Engineer: The target is peptidylprolyl isomerase: MTVTVETLQAGDGQNFPKKGDTVSMHYVGTLLNGNKFDSSRDRGQPFQTKIGVGQVIKGWDEGVPQLSLGQKAKLTCTPDYAYGSRAMGNIIPANSTLIFEVELLKIN
The starting binder is a nanobody, numbered sequentially: EVQLVESGGGLVQPGGSLRLSCAASGFTSDDYPMSWVRQAPGKGLEWVATITIYNGKIDYVDSVKGRFTISRDNAKKSLYLQMNSLRAEDTAVYYCAKIEILYSEGFSRGQGTLVTVSS

Predicted structure:
């Protein structure tokens, strides 16, 4: 109940990331007020990370394994699944809910 | 690999000025928000100034507004902090930070450069 996954475009329904897999993702991150704080699409490079191992915020570790290859989705991460009471620079206030429009491009 | 190397710290009298520099390597610095964060003796981290990637928006902690200016030179992969009208309370180790949204830590930083403001 602390990360919500809403499908925007279906994936293959077959290939889901498992704990320890490396995923390649595009994402656009916004605050609840709609302000964009980050985007891999603006950088022109996918974001790569191991999933399910605490390398990324909990909302991704729990939300991304629910995506199949090629899926586009909206992840809504409550503060306890994001940065909690920690502000990140002057960009993400303390206790922020973070919204990510993501696309699962590649598993391993 | 990401490397951030701060320089320009030193001892300065109240009212004085210093310019801190940060050499960034191992990433494209204009693709990430960059920040100066400081740690005063015995205290936690305080975000001093941040420059974003989308509109170049700059924000400062209230205590330094009008006195500190963050800037970056993307061609030189460098981040700067011009500190004017320094006060004793500005004494801290200053770190250059790459804001890494999504990573659990949230940012990467270098080893820091010490600024001491003392009579």
């Amino acid at each position: 109940m602390t990360v919500t996954v809403e499908t925007l475009q279906a994936g293959d329904g077959q290939n889901f990331p498992k704990k320890g897999d490396t995923v390649s993702m595009h994402y656009v991150g916004t605050l609840l007020n709609g302000n964009k704080f980050d985007s891999s699409r603006d950088r022109g490079q996918p974001f790569q990370t191991k999933i399910g191992v605490g390398q990324v915020i909990k909302g991704w570790d729990e939300g991304v394994p629910q995506l199949s290859l090629g899926q586009k989705a909206k992840l809504t991460c409550t503060p306890d699944y994001a940065y909690g009471s920690r502000a990140m620079g002057n960009i993400i206030p303390a206790n922020s809910t973070l919204i990510f429009e993501v696309e699962l491009l590649k598993i391993n | 690999e990401v490397q951030l190397v701060e320089s320009g710290g030193g001892l300065v009298q109240p009212g004085g000025s210093l310019r801190l520099s940060c050499a960034a390597s191992g990433f494209t610095s204009d693709d990430y928000p960059m920040s100066w964060v400081r740690q005063a003796p015995g205290k936690g981290l305080e975000w001093v100034a941040t420059i974003t990637i989308y509109n170049g928006k700059i924000d400062y902690v209230d205590s330094v507004k009008g006195r500190f200016t963050i800037s970056r030179d993307n061609a030189k992969k460098s981040l700067y902090l011009q500190m004017n009208s320094l006060r004793a309370e500005d004494t801290a180790v200053y770190y250059c930070a790459k804001i890494e949204i999504l990573y659990s830590e949230g940012f990467s930083r270098g080893q820091g450069t010490l600024v001491t403001v003392s009579s």

Analyst: All structures and outcomes here are computed predictions, not measurements.

Engineer: In the binder, Tyr54 lies against target Lys36 through Ser39 and Asp42, Ser104 hydrogen-bonds to target Gly54, Gln55, Val56 and Arg86, and Glu105's backbone bonds to Arg86. How does Tyr54→Leu + Ser104→Thr + Glu105→Arg compare with the start?

Analyst: Ahead in predicted binding, so it becomes the current lead. Leu54 keeps only Asp42, Thr104 adds a bond to Gln55's backbone, and Arg105 retains the Arg86 bond. No single edit can be credited.

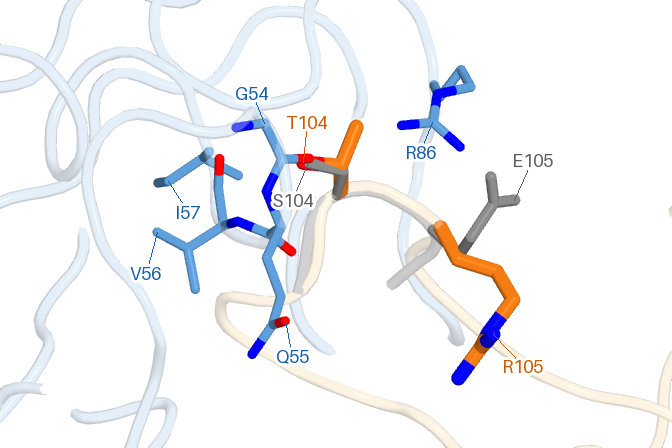
Ser104→Thr + Glu105→Arg near Gln55 and Arg86, with old side chains gray, new ones orange and target residues blue. The close-ups each come from a single predicted structure, whose polar contacts are dashed; some don't hold up in repeat predictions, and the text doesn't count them.

Engineer: Binder Thr52 touches target Ile91, while Leu102 sits among target Tyr27, Phe47, Trp60 and Phe100. What does Thr52→Asn + Leu102→Pro + Arg105→Glu do?

Analyst: It impairs predicted binding. Asn52 has no stable contact, Pro102 loses Phe100 and a backbone bond to target Tyr83, and Glu105 only grazes target Arg86. Any of these losses could contribute.

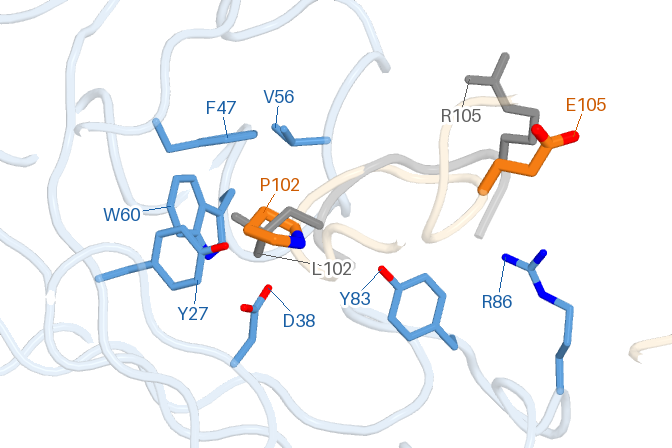
Leu102→Pro + Arg105→Glu near target Trp60, Tyr83 and Arg86.

Engineer: Binder Ile101 touches target Phe37, Asp38 and Ile92, and Tyr103 rests against target Phe47 and Gln55. Does Ile101→Pro + Tyr103→Leu + Arg105→Glu help or hurt?

Analyst: It is predicted to hurt. Pro101 keeps those neighbours, but Leu103 loses its packing, and binder Trp47 and Thr50 lose bonds to target Asn90.

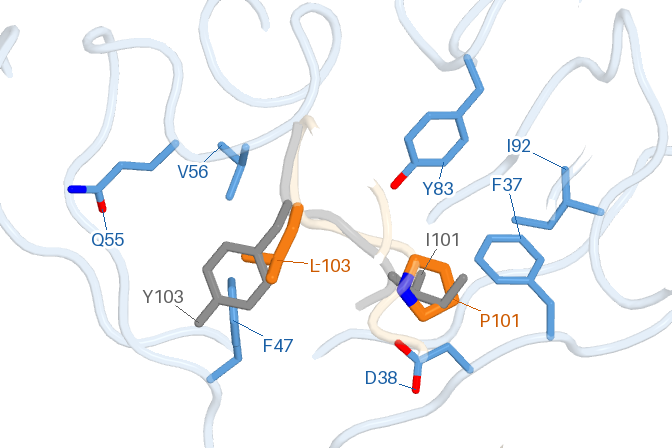
Ile101→Pro + Tyr103→Leu near target Phe37, Phe47 and Gln55.

Engineer: Is the effect of Tyr103→Leu alone, replacing the ring against target Phe47, positive, negative or null?

Analyst: Strongly negative for predicted affinity, with no reliable binding pose. Leucine probably cannot replace the broad aromatic face. Why it does less damage alongside the previous edits is unclear.

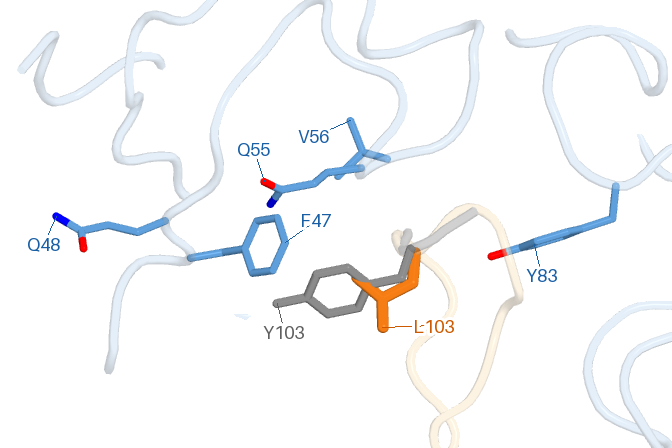
Tyr103→Leu near target Phe47 and Gln55.

Engineer: Binder Leu54 touches target Asp42, and Leu102 occupies the target's aromatic pocket. What happens to binding with Leu54→Tyr + Leu102→Pro?

Analyst: It is expected to rise, and both edits carry forward. Tyr54 regains target Lys36, Asp38 and Ser39. Pro102 keeps the pocket contacts, while binder Ile101 gains target Tyr27, Tyr83 and Phe100. Proline's constrained backbone may position the loop well, though its earlier combination fares worse.

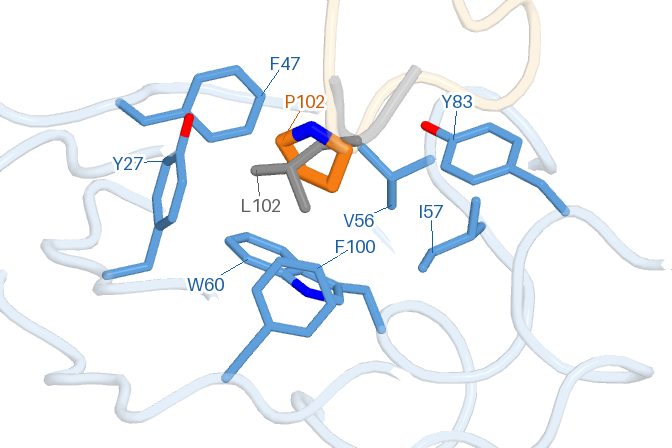
Leu102→Pro near target Tyr27, Trp60 and Phe100.

Engineer: Binder Pro33 touches target Ile91. How does Pro33→Phe stack up against the current lead?

Analyst: Ahead of it in the prediction, so it takes over. Phe33 keeps Ile91 and reaches target Asp38, suggesting that the larger ring spans the surface between them. Binder Phe107 also picks up target Met88.

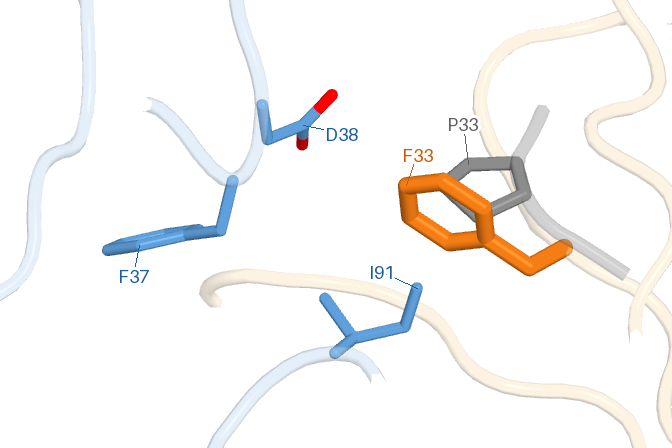
Pro33→Phe near target Asp38 and Ile91.

Engineer: Binder Pro102 fills the pocket, and Thr104 bonds to the target backbone from Gly54 to Ile57. What does Pro102→Leu + Thr104→Pro do?

Analyst: It weakens modelled binding. Leu102 stays in the pocket, while Pro104 touches target Gln55 and Val56 without those bonds. Proline has neither a hydroxyl nor a backbone NH to donate, which may contribute.

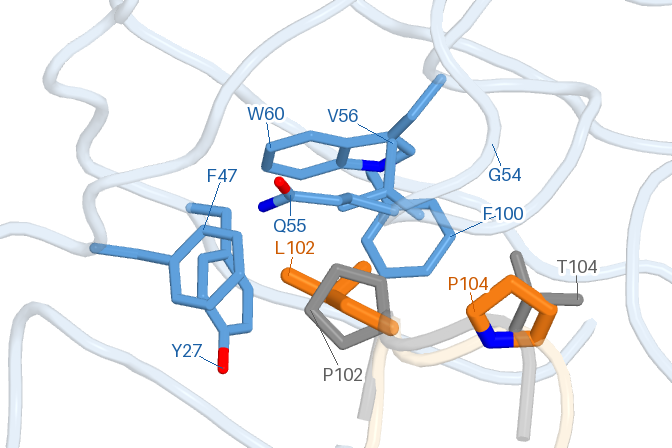
Pro102→Leu + Thr104→Pro near target Gln55, Val56 and Trp60.

Engineer: Does the pocket edit Pro102→Leu help or hurt by itself?

Analyst: It hurts predicted binding. Leucine keeps the backbone bonds but stops packing against target Ile57, and binder Ile101 loses target Tyr27, Tyr83 and Met88. This isolates a preference for proline, probably because it also positions its neighbour.

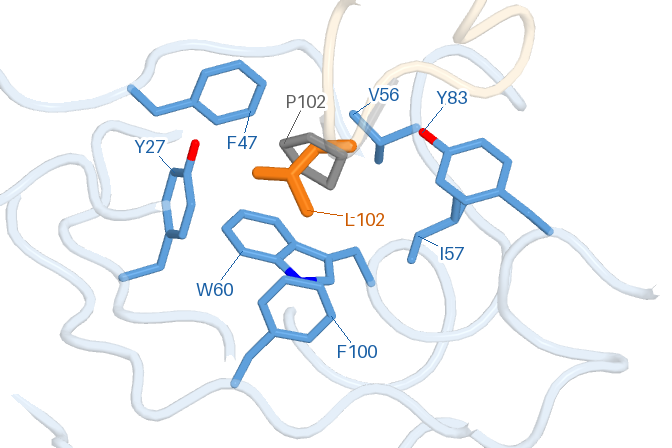
Pro102→Leu near target Tyr27, Ile57 and Tyr83.

Engineer: Binder Phe33 spans target Asp38 and Ile91, and Thr104 offers the target backbone a hydroxyl. Which way does Phe33→Ser + Thr104→Ala move affinity?

Analyst: The computed effect is negative. Ser33 only brushes Ile91, and Ala104 loses the bonds to target Gly54, Val56 and Ile57. The missing ring, the missing hydroxyl or both could be responsible.

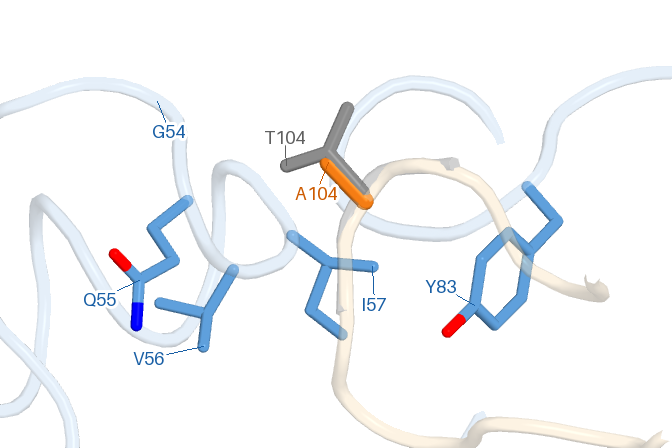
Thr104→Ala near target Gly54, Val56 and Ile57.

Engineer: Binder Asp30 hardly reaches target Arg43. What happens to binding with Asp30→Phe?

Analyst: It is predicted to fall. Phe30 makes just as little contact, so the contacts explain little. Losing a negative charge near arginine might matter.

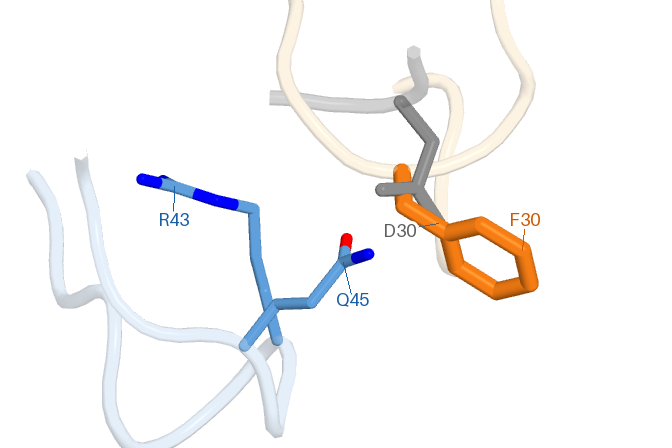
Asp30→Phe near target Arg43 and Gln45.

Engineer: Binder Pro102 and Tyr103 both touch target Phe47 and bond to target Tyr83. How does Pro102→Ser + Tyr103→Asp compare with the current lead?

Analyst: Far behind in predicted binding, with no dependable pose. Small polar or charged side chains probably suit this aromatic site poorly, since burying them costs their bonds to water.

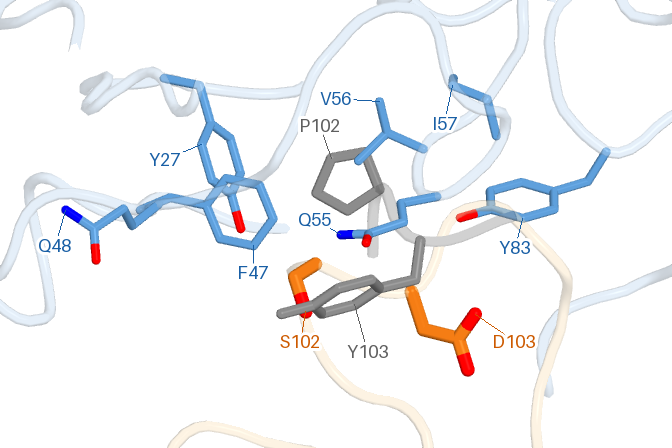
Pro102→Ser + Tyr103→Asp overlaid on the current lead's pose, near target Phe47 and Tyr83.

Engineer: Binder Phe33 covers target Asp38 and Ile91, and Arg105 bonds to target Arg86. What does Phe33→Ser + Arg105→Gln do?

Analyst: It impairs modelled binding. Gln105 keeps that backbone bond, while Ser33 merely skims target Phe37 and Ile91. Lost ring packing is again plausible, but is not isolated.

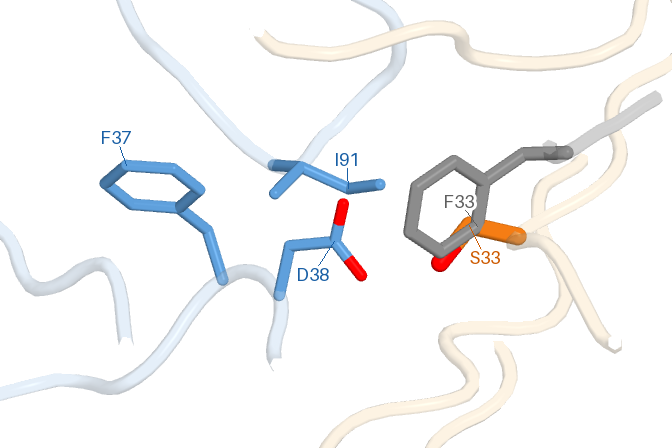
Phe33→Ser near target Phe37, Asp38 and Ile91.

Engineer: Binder Ile101 nestles among target Phe37, Tyr83, Met88, Ile92 and Phe100, while Thr104 holds the target backbone. Does Ile101→Pro + Thr104→Ala help or hurt?

Analyst: It hurts greatly in the prediction. Pro101 packs against only Phe37 and Ile92, Ala104 sheds the same bonds as before, and binder Pro102 loses its Tyr83 bond. The loop probably loosens on both sides of the pocket.

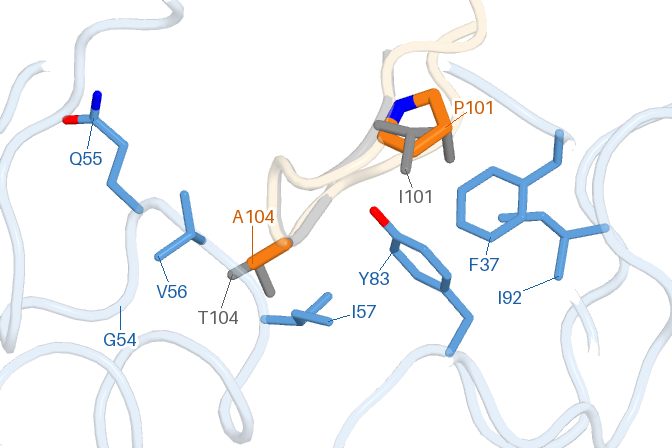
Ile101→Pro + Thr104→Ala near target Phe37, Val56 and Ile92.

Engineer: Binder Ile99 and Phe107 both lean on target Met88. What is the effect of Ile99→Asn + Phe107→Pro on affinity?

Analyst: It is predicted to be strongly negative, and no trustworthy pose emerges. The pair may strip hydrophobic cover from Met88 or distort the base of the binder's CDR3 loop.

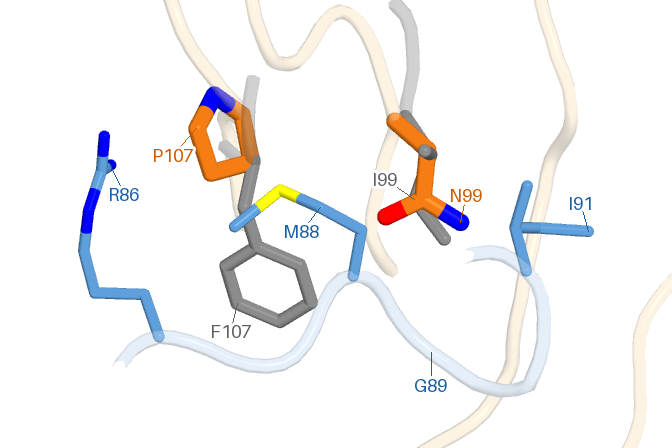
Ile99→Asn + Phe107→Pro overlaid on the current lead's pose, near target Met88 and Ile91.

Engineer: Binder Tyr54 touches target Asp42 and Arg43, Ile101 lies against target Phe37, and Gly106 grazes target Tyr83 and Met88. What happens with Tyr54→Pro + Ile101→Asn + Gly106→Asp?

Analyst: Expected binding drops sharply, leaving no credible pose. Polar groups near hydrophobic surface may be costly, and proline could disturb CDR2, but the causes cannot be separated.

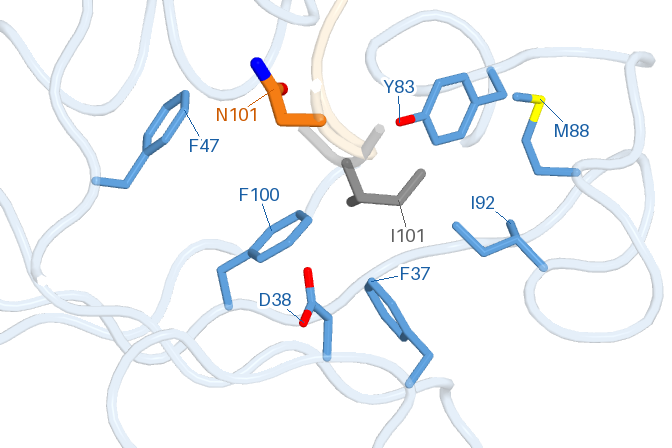
Ile101→Asn near target Phe37, Met88 and Ile92.

Engineer: Binder Ile99, Ile101 and Phe107 all contact target Met88. Where does Ile99→Val + Ile101→Leu + Phe107→Val stand against the current lead?

Analyst: Behind it in predicted binding. Val99 shifts to target Ile91, Leu101 loses target Phe100, and Val107 keeps Met88. All remain hydrophobic, so size and shape probably matter too.

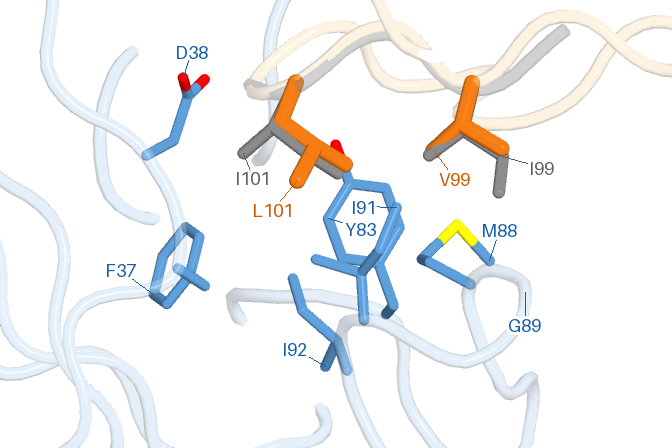
Ile99→Val + Ile101→Leu near target Phe37, Met88 and Ile91.

Engineer: Which design comes out best overall?

Analyst: The one carrying Pro33→Phe + Leu102→Pro + Ser104→Thr + Glu105→Arg, with Tyr54 restored. It is predicted to bind far better than the start, with a confidently modelled interface: EVQLVESGGGLVQPGGSLRLSCAASGFTSDDYFMSWVRQAPGKGLEWVATITIYNGKIDYVDSVKGRFTISRDNAKKSLYLQMNSLRAEDTAVYYCAKIEIPYTRGFSRGQGTLVTVSS

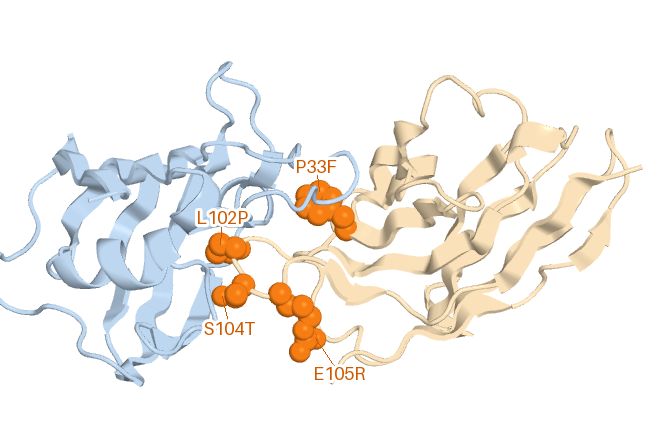
The final complex, with the target pale blue, the binder pale orange and side chains that differ from the start as orange spheres.

Engineer: What does this target want from a binder?

Analyst: The predictions favor an interface carried by CDR3: isoleucine at 101 against the hydrophobic patch, proline at 102 in the aromatic pocket, tyrosine at 103 against target Phe47, and a hydroxyl at 104 bonding to the target backbone. Binder position 105 bonds through its backbone, so its side-chain preference is less certain. Around this core, they favor phenylalanine at 33 over target Asp38 and Ile91, and bulky hydrophobic residues at 99 and 107 against target Met88.

They disfavor leucine at binder positions 102 or 103 and phenylalanine at 30. Combined edits also suggest avoiding small polar replacements at the hydrophobic contacts, alanine at 104, and proline at 101, 104 or 107.